The surface this antibody covers on PatD, a heterocyst frequency control protein from cyanobacteria, is mostly helical. It mixes small and hydrophobic residues, which a binder can pack against, with charged and polar ones that offer salt bridges and hydrogen bonds.

The PatD sequence: MLPPIHLQRYQKLLTLLEQLQQSATAPNFEGTDLKKDFQKVQQFFQNQVMTLTSEELDPEVAARWQSLQTEIHRSLRLLQTDVMFLQASRQATTSQQRQARLCDRVEQLIGYVKALLEQT

The starting antibody Fv: VH: EVQLVQSGAEVKKPGESLKISCKGSGYNFTHYWIGWVRQMPGKGLEWMGMIDLGYSLTRYSPSFQGQVTISADKSITTAYLQWSSLKASDTAMYYCARIERYRPLIKFDPWGQGTLVTVSS VL: DIVMTQTPLSSPVTLGQPASISCRSSQSLEDHLGYIYLSWLQQRPGQPPRLLIYKGSSRFSGVPDRFSGSGAGTDFTLKISRVEAEDVGVYYCMQVLQEPYTFGGGTKVEIK

Backbone model:
């Protein structure tokens, strides 16, 4: 079970990821705030989520939690590349492939965060 | 109450086309997939594919790719399973099920009541 | 494709006695974060499937606590601690780790 501060920050991260998902899946996503919504996620993760520690966690949950942090960090770096490419893309086929990949990554992150929050 | 209501039983001949439906209600369809599952007479369950009602994205099992068409009408929260030319081996019970889209939480609930399709000469 | 193997094929059980159903997958159903992608379904005679257990051991809402799921890796078990008449039906394990999603062959639970 996660401490209240961890739960609070993961709940906020979930909210930001859901906002990003809306931007990424909009019918006219080229005209949305995709980059702005991604930057909110990235900044919040770096400033509020990466600063969380395992010191108050039960040992049985600490390893899985730390693996989740590493996974989120890795996925956000991959998302940064996808977001940058989508905003530069001029070919509809390439843009659709990048959008699909970005949506899959965001969906996976939402799932991991929701599953972590469900254990409370 | 979350419900999936399927169209009624069908009796068809080989070569005929068919489109069966699954209408969802009582939930936010943009958060879920609708999947199709076949159960041949006296046999187990087979996942055929699924569609995302929010983004109209379709996924097929390789065994069913090119054999059926999965589609949806978002305005009435309805998914469809369609054959262009039925075979006798398509005789089965067909279920739809709502699928949670977020990977570690993936689960099939609820299920529709099923649509029996009988294909015989 | 991930192959799911269930045993036994049939499990006749006296009312009030336990039942145990085994499911084996051809590869691990755990991800690197320890989440398990295994569900158990119940199909009563003449009815559609019904979700009992997801994530290997999490009981779905409204499922009685006499149903429990356990296991890790490639070996999973569904237990019914005290079989009731309403538990008659076919039970399926299902993996949702990767597409295509696949089912075990089913285990028929019946009262003897």
């Amino acid at each position: 079970m996660l401490p209240p501060i961890h739960l609070q920050r993961y709940q906020k991260l979930l909210t930001l990821l859901e906002q990003l998902q809306q931007s990424a899946t909009a019918p006219n996503f080229e005209g949305t705030d995709l980059k702005k919504d991604f930057q909110k996620v990235q900044q919040f993760f770096q400033n509020q989520v990466m600063t969380l520690t395992s010191e108050e966690l039960d040992p049985e949950v600490a390893a899985r939690w730390q693996s989740l942090q590493t996974e989120i960090h890795r996925s956000l770096r991959l998302l940064q590349t996808d977001v940058m490419f989508l905003q530069a893309s001029r070919q509809a086929t390439t843009s659709q492939q990048r959008q699909a990949r970005l949506c899959d990554r965001v969906e996976q992150l939402i799932g991991y965060v929701k599953a972590l929050l469900e254990q409370t | 109450e979350v419900q999936l209501v399927q169209s009624g039983a069908e009796v068809k001949k080989p070569g005929e086309s068919l489109k069966i439906s699954c209408k969802g209600s009582g939930y936010n369809f943009t958060h879920y997939w609708i999947g199709w599952v076949r159960q041949m007479p006296g046999k187990g369950l087979e996942w055929m594919g699924m569609i995302d009602l929010g983004y109209s994205l379709t996924r097929y099992s390789p065994s069913f790719q090119g054999q059926v068409t999965i589609s949806a009408d978002k305005s009435i929260t309805t998914a469809y399973l369609q054959w262009s030319s039925l075979k006798a081996s398509d005789t089965a019970m067909y279920y739809c099920a709502r699928i949670e889209r977020y990977r570690p939480l993936i689960k099939f609930d609820p299920w529709g009541q099923g649509t029996l399709v009988t294909v015989s000469s | 494709d991930i192959v799911m193997t269930q045993t036994p094929l049939s499990s006749p059980v006296t009312l009030g006695q336990p039942a145990s159903i085994s499911c084996r997958s051809s590869q691990s159903l755990e991800d690197h974060l320890g989440y398990i992608y295994l569900s158990w379904l119940q199909q009563r005679p003449g009815q559609p499937p019904r979700l009992l257990i997801y994530k290997g051991s999490s009981r779905f809402s409204g499922v009685p606590d006499r149903f429990s799921g356990s296991g890790a890796g490639t070996d999973f078990t569904l237990k019914i601690s005290r079989v009731e008449a309403e538990d008659v039906g076919v039970y399926y394990c299902m993996q949702v780790l990767q597409e295509p999603y696949t089912f075990g062959g089913g285990t028929k639970v019946e009262i003897k």

Binder residues are marked HC for the heavy chain or LC for the light chain, and unmarked residues belong to PatD. Numbering runs sequentially along each chain, without an antibody numbering scheme. Nothing here is measured in a lab: every structure is predicted, and every outcome is a computed comparison.

At the start, the third HC loop, CDR-H3, lies along the helix from E107 to A115 and reaches across to Q21. The first LC loop, CDR-L1, meets S67, L68, E71, Y112 and A115. Each mutant is built on the running best and compared with it.

The first mutant, LC Y35D, ranks far lower than the start. The original tyrosine in CDR-L1 rests against A115, whereas the aspartate mutant cannot be placed reliably on PatD. Trading a broad ring for a short, charged side chain probably suits this nonpolar spot poorly.

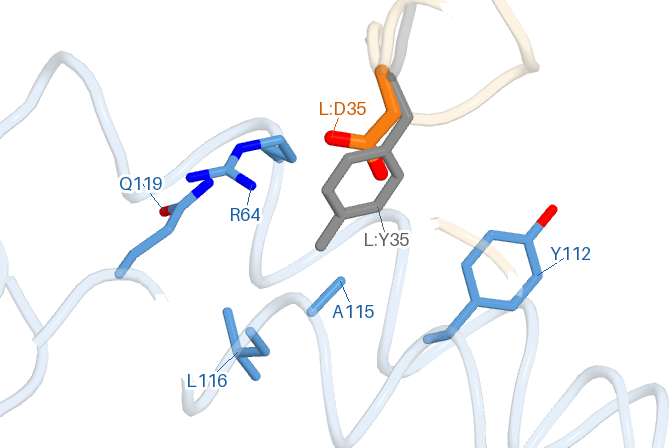
LC Y35D laid onto the earlier pose near R64, Y112 and A115, with the old side chain gray, the new one orange and target residues blue. The close-ups each come from a single predicted structure, whose polar contacts are dashed; the text goes by what most predictions agree on, which may be fewer bonds.

Combining LC D31E, LC H32F and LC Y35F is strongly disfavored by the calculation. Beforehand, LC D31 has no consistent contact, LC H32 hydrogen-bonds to E71 and LC Y35 touches A115. Afterward, the docking is too uncertain to read. Phenylalanine cannot make the histidine's hydrogen bond, which is one possible cause, but the three edits cannot be separated here.

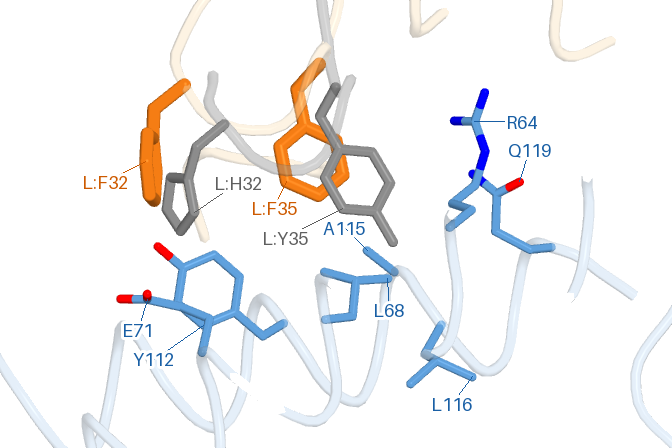
LC Y35F and LC H32F, with target residues including L68, E71, Y112 and A115.

With HC Y55N, the design ranks higher and becomes the running best. The CDR-H2 tyrosine leans on T25, while the asparagine has no regular partner on PatD. Elsewhere, LC Y35 picks up a contact with R64. Removing the bulky ring may let the antibody settle more comfortably.

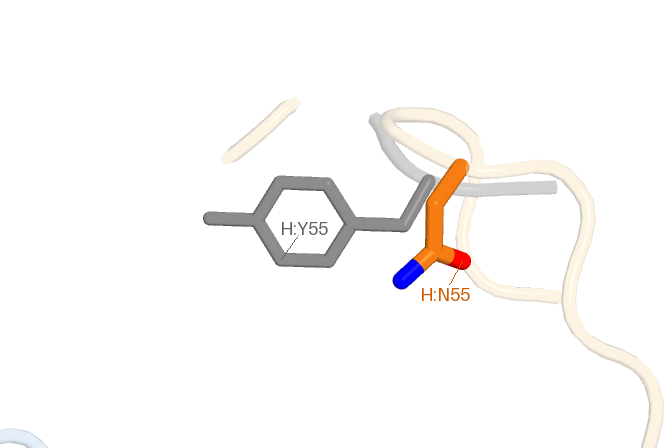
HC Y55N, with the old binder laid onto the new pose and no target residue near enough to draw.

The next mutant adds HC D52L, HC R101S and LC Y35F, and the calculation favors it, so all three carry forward. In CDR-H2, HC L52 packs against T25, where the aspartate has no lasting contact. In CDR-H3, HC S101 only grazes E107, giving up the arginine's salt bridge. LC F35 stays on A115 and exchanges R64 and Y112 for L68.

Around these edits, HC W33 gains a hydrogen bond to E107, HC H31 meets Q21 and HC L57 meets A100, while HC Y102 leaves G111. The new packing and a different partner for E107 plausibly outweigh the lost salt bridge, though no single edit can take the credit.

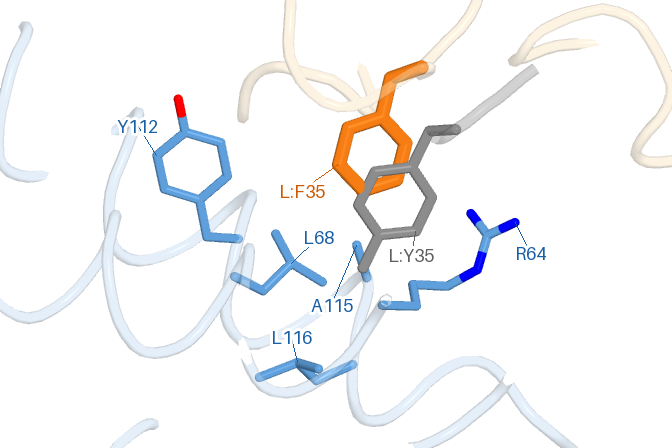
LC Y35F among target residues R64, L68, Y112, A115 and L116.

HC P104V ranks lower. The proline in CDR-H3 fits against G111, Y112 and A115, and valine keeps only the first two. Its neighbors lose contacts too: HC Y102 stops packing against Q21, and the salt bridge from HC R103 to D104 disappears. Proline restricts the backbone, so it may hold the loop in a shape that serves all three residues.

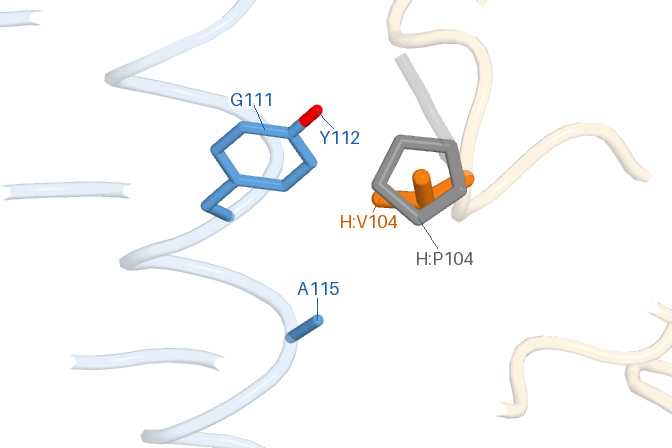
HC P104V beside target residues G111, Y112 and A115.

One position along, HC L105R is disfavored by the calculation. Leucine lies against K114, A115 and E118. Arginine forms a salt bridge with E118, and LC F35 gains a contact with Y112, but the new side chain leaves A115 and brings its positive charge close to that of K114. The repulsion and lost packing seem to cost more than the bridge returns.

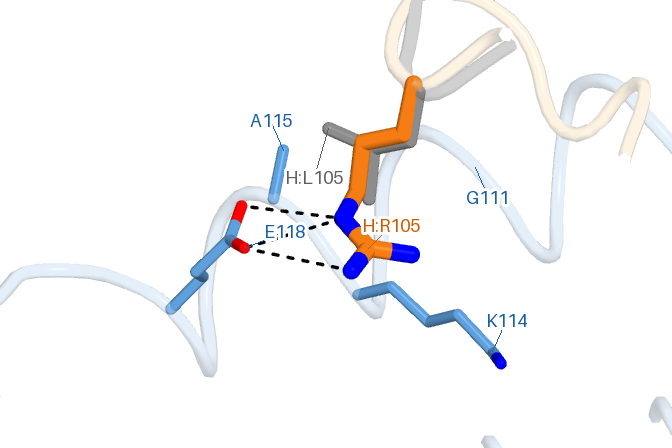
HC L105R with target residues G111, K114, A115 and E118.

In CDR-L1, LC L33N ranks much lower. Leucine nestles among S67, E71 and Y112, whereas asparagine hydrogen-bonds to S67 and touches L68. Farther off, HC R103 loses its contacts with D104 and Q108 and gains a backbone hydrogen bond to Y112, while HC H31 adds packing with Q22 and LC H32 with E71. A small polar side chain probably fills the leucine's place badly, letting the interface shift.

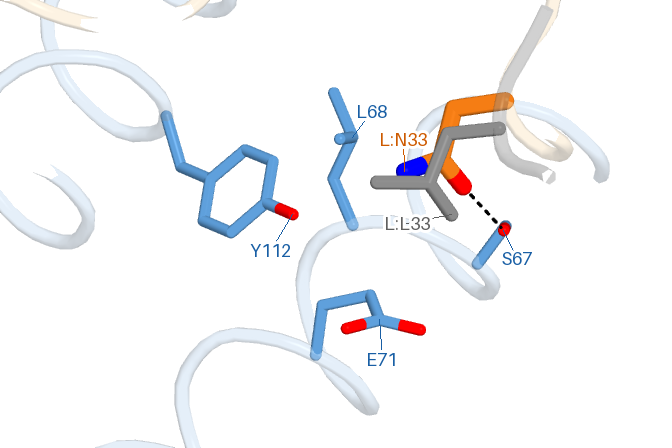
LC L33N with target residues S67, L68, E71 and Y112.

Together, HC G54N, HC S101G and HC R103K are heavily disfavored. HC G54 merely brushes T25, A26 and P27, while its replacement makes hydrogen bonds with T25, including its backbone. HC G101 loses the serine's faint contact with E107. HC K103 skims Q108, G111 and Y112 without the arginine's bridge to D104 or its firm contact with Q108. Lysine's shorter reach or a more flexible loop could be responsible, but the mutant isolates neither.

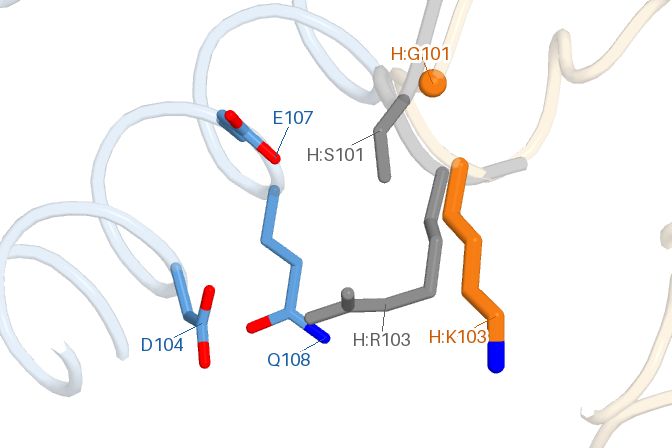
HC R103K and HC S101G near target residues D104, E107 and Q108.

HC H31V, in CDR-H1, is favored by the calculation and becomes the running best. Histidine contacts Q21 alone, while valine sits against both Q21 and Q22. Its compact, branched shape may fit better along the nonpolar stems of these glutamines.

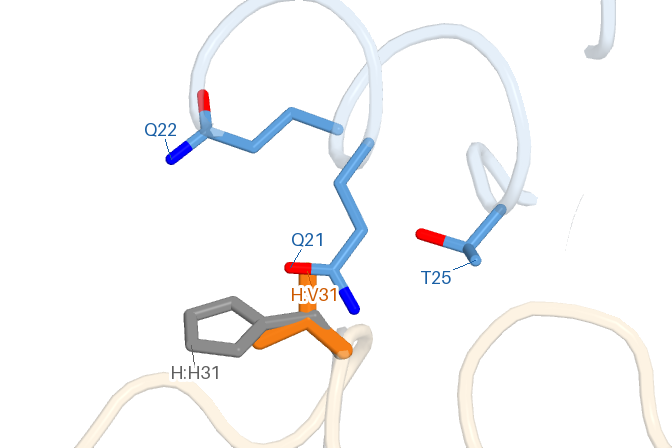
HC H31V beside target residues Q21, Q22 and T25.

The HC Y102R mutant ranks far lower. Tyrosine spans two parts of PatD, hydrogen-bonding to Q21 and packing against Q21, E107, I110 and K114. Arginine retains only the packing with E107 and I110, and places a like charge near K114. HC S101 gains a hydrogen bond to E107 and HC P104 touches Y112, but HC V31 loses Q22 and HC R103 loses its salt bridge. The site appears to suit an uncharged ring with a polar tip.

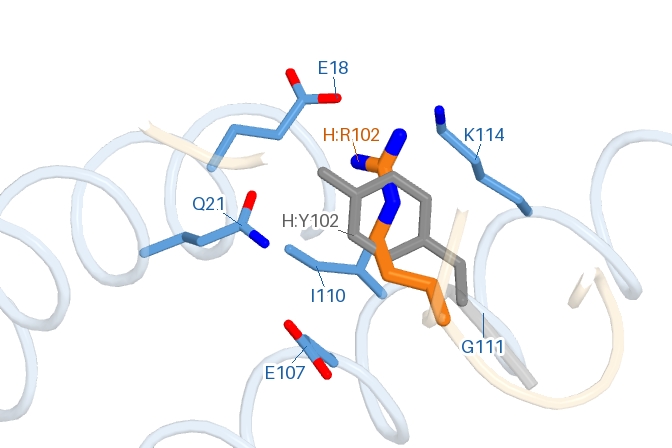
HC Y102R among target residues including Q21, E107, I110 and K114.

LC L33Y leaves the ranking about the same and is not kept. Tyrosine preserves the leucine's contacts with S67, E71 and Y112, adding L68 and a hydrogen bond to E71, while HC L52 comes off T25. Set beside the asparagine result, this suggests that the position needs a sizable nonpolar surface, which either leucine or tyrosine supplies.

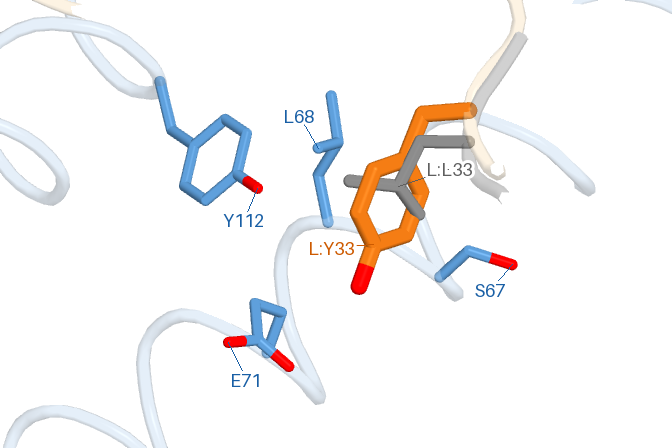
LC L33Y with target residues S67, L68, E71 and Y112.

For HC S101M, the calculation shows no real preference, so serine stays. Both side chains make only glancing contact with E107, and the mutant loses the contact between HC L52 and T25. Methionine's extra length apparently finds little to do.

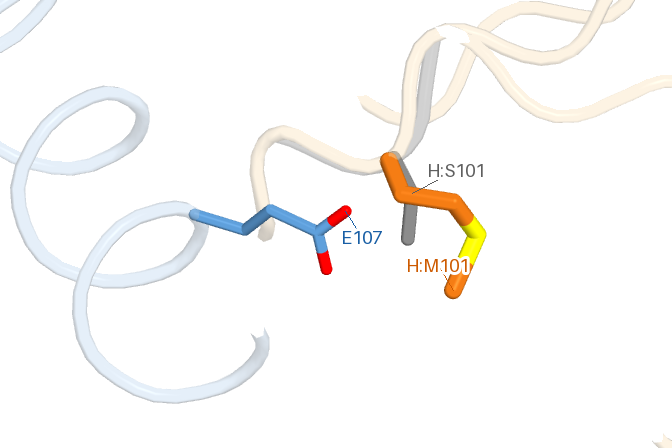
HC S101M next to target residue E107.

LC H32Y ranks roughly level with the running best, which remains in place. Tyrosine keeps the histidine's hydrogen bond to E71 but not its packing there, and LC F35 gains Y112. Both rings can donate a hydrogen bond to glutamate, which may explain the tie.

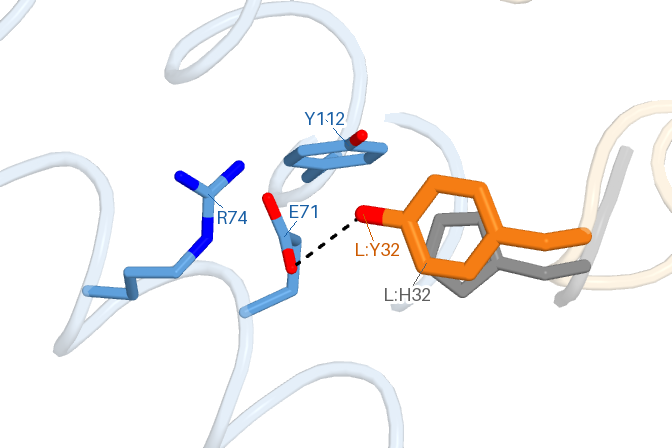
LC H32Y near target residues E71, R74 and Y112.

A mutant carrying HC T30S, HC S101A and HC Y102D is strongly disfavored. Before the edits, HC T30 and HC S101 lightly brush T25 and E107 respectively, while HC Y102 engages Q21, E107, I110 and K114. Afterward, no dependable pose emerges. Removing the ring and putting a negative charge near E107 is a likely cause, although the other edits may contribute.

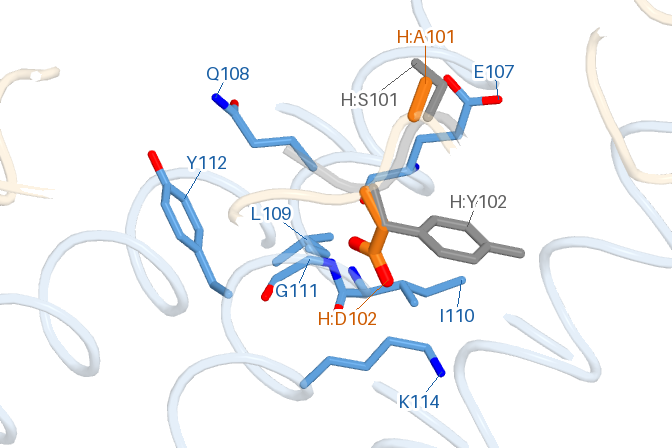
HC Y102D and HC S101A laid onto the earlier pose, with target residues including E107, I110 and K114.

The overall best is the HC H31V mutant, which also carries HC D52L, HC Y55N, HC R101S and LC Y35F. It ranks far higher than the start, and its interface is predicted with confidence.

Its sequence: VH: EVQLVQSGAEVKKPGESLKISCKGSGYNFTVYWIGWVRQMPGKGLEWMGMILLGNSLTRYSPSFQGQVTISADKSITTAYLQWSSLKASDTAMYYCARIESYRPLIKFDPWGQGTLVTVSS VL: DIVMTQTPLSSPVTLGQPASISCRSSQSLEDHLGFIYLSWLQQRPGQPPRLLIYKGSSRFSGVPDRFSGSGAGTDFTLKISRVEAEDVGVYYCMQVLQEPYTFGGGTKVEIK

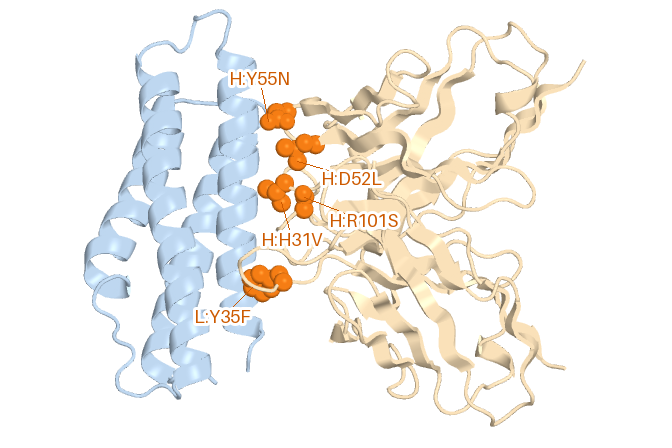
The whole final complex, with PatD pale blue, the binder pale orange and side chains that differ from the start as orange spheres.

Against this surface of PatD, the predictions favor an interface centered on CDR-H3: tyrosine at HC 102 between Q21 and the helix bearing I110, proline at HC 104 over G111 and A115, and leucine at HC 105 against K114 and E118. Arginine at HC 103 also looks useful, since several lower-ranked mutants lose its bridge to D104, though it is never edited alone. In CDR-L1, the preferred designs have a hydrogen-bonding ring at LC 32 facing E71, leucine or tyrosine at LC 33, and an aromatic ring at LC 35 on A115.

Around that center, the predictions favor valine at HC 31 and asparagine over tyrosine at HC 55, with leucine at HC 52 supported only as part of a group. Serine and methionine do about equally well at HC 101. Polar partners meet the target's glutamates, with HC W33 at E107 and both LC Y54 and LC K55 at E118. The calculation argues against positive charge beside K114, against short polar or acidic replacements for the packing residues of CDR-L1, and against giving up a snug fit for one new hydrogen bond or salt bridge.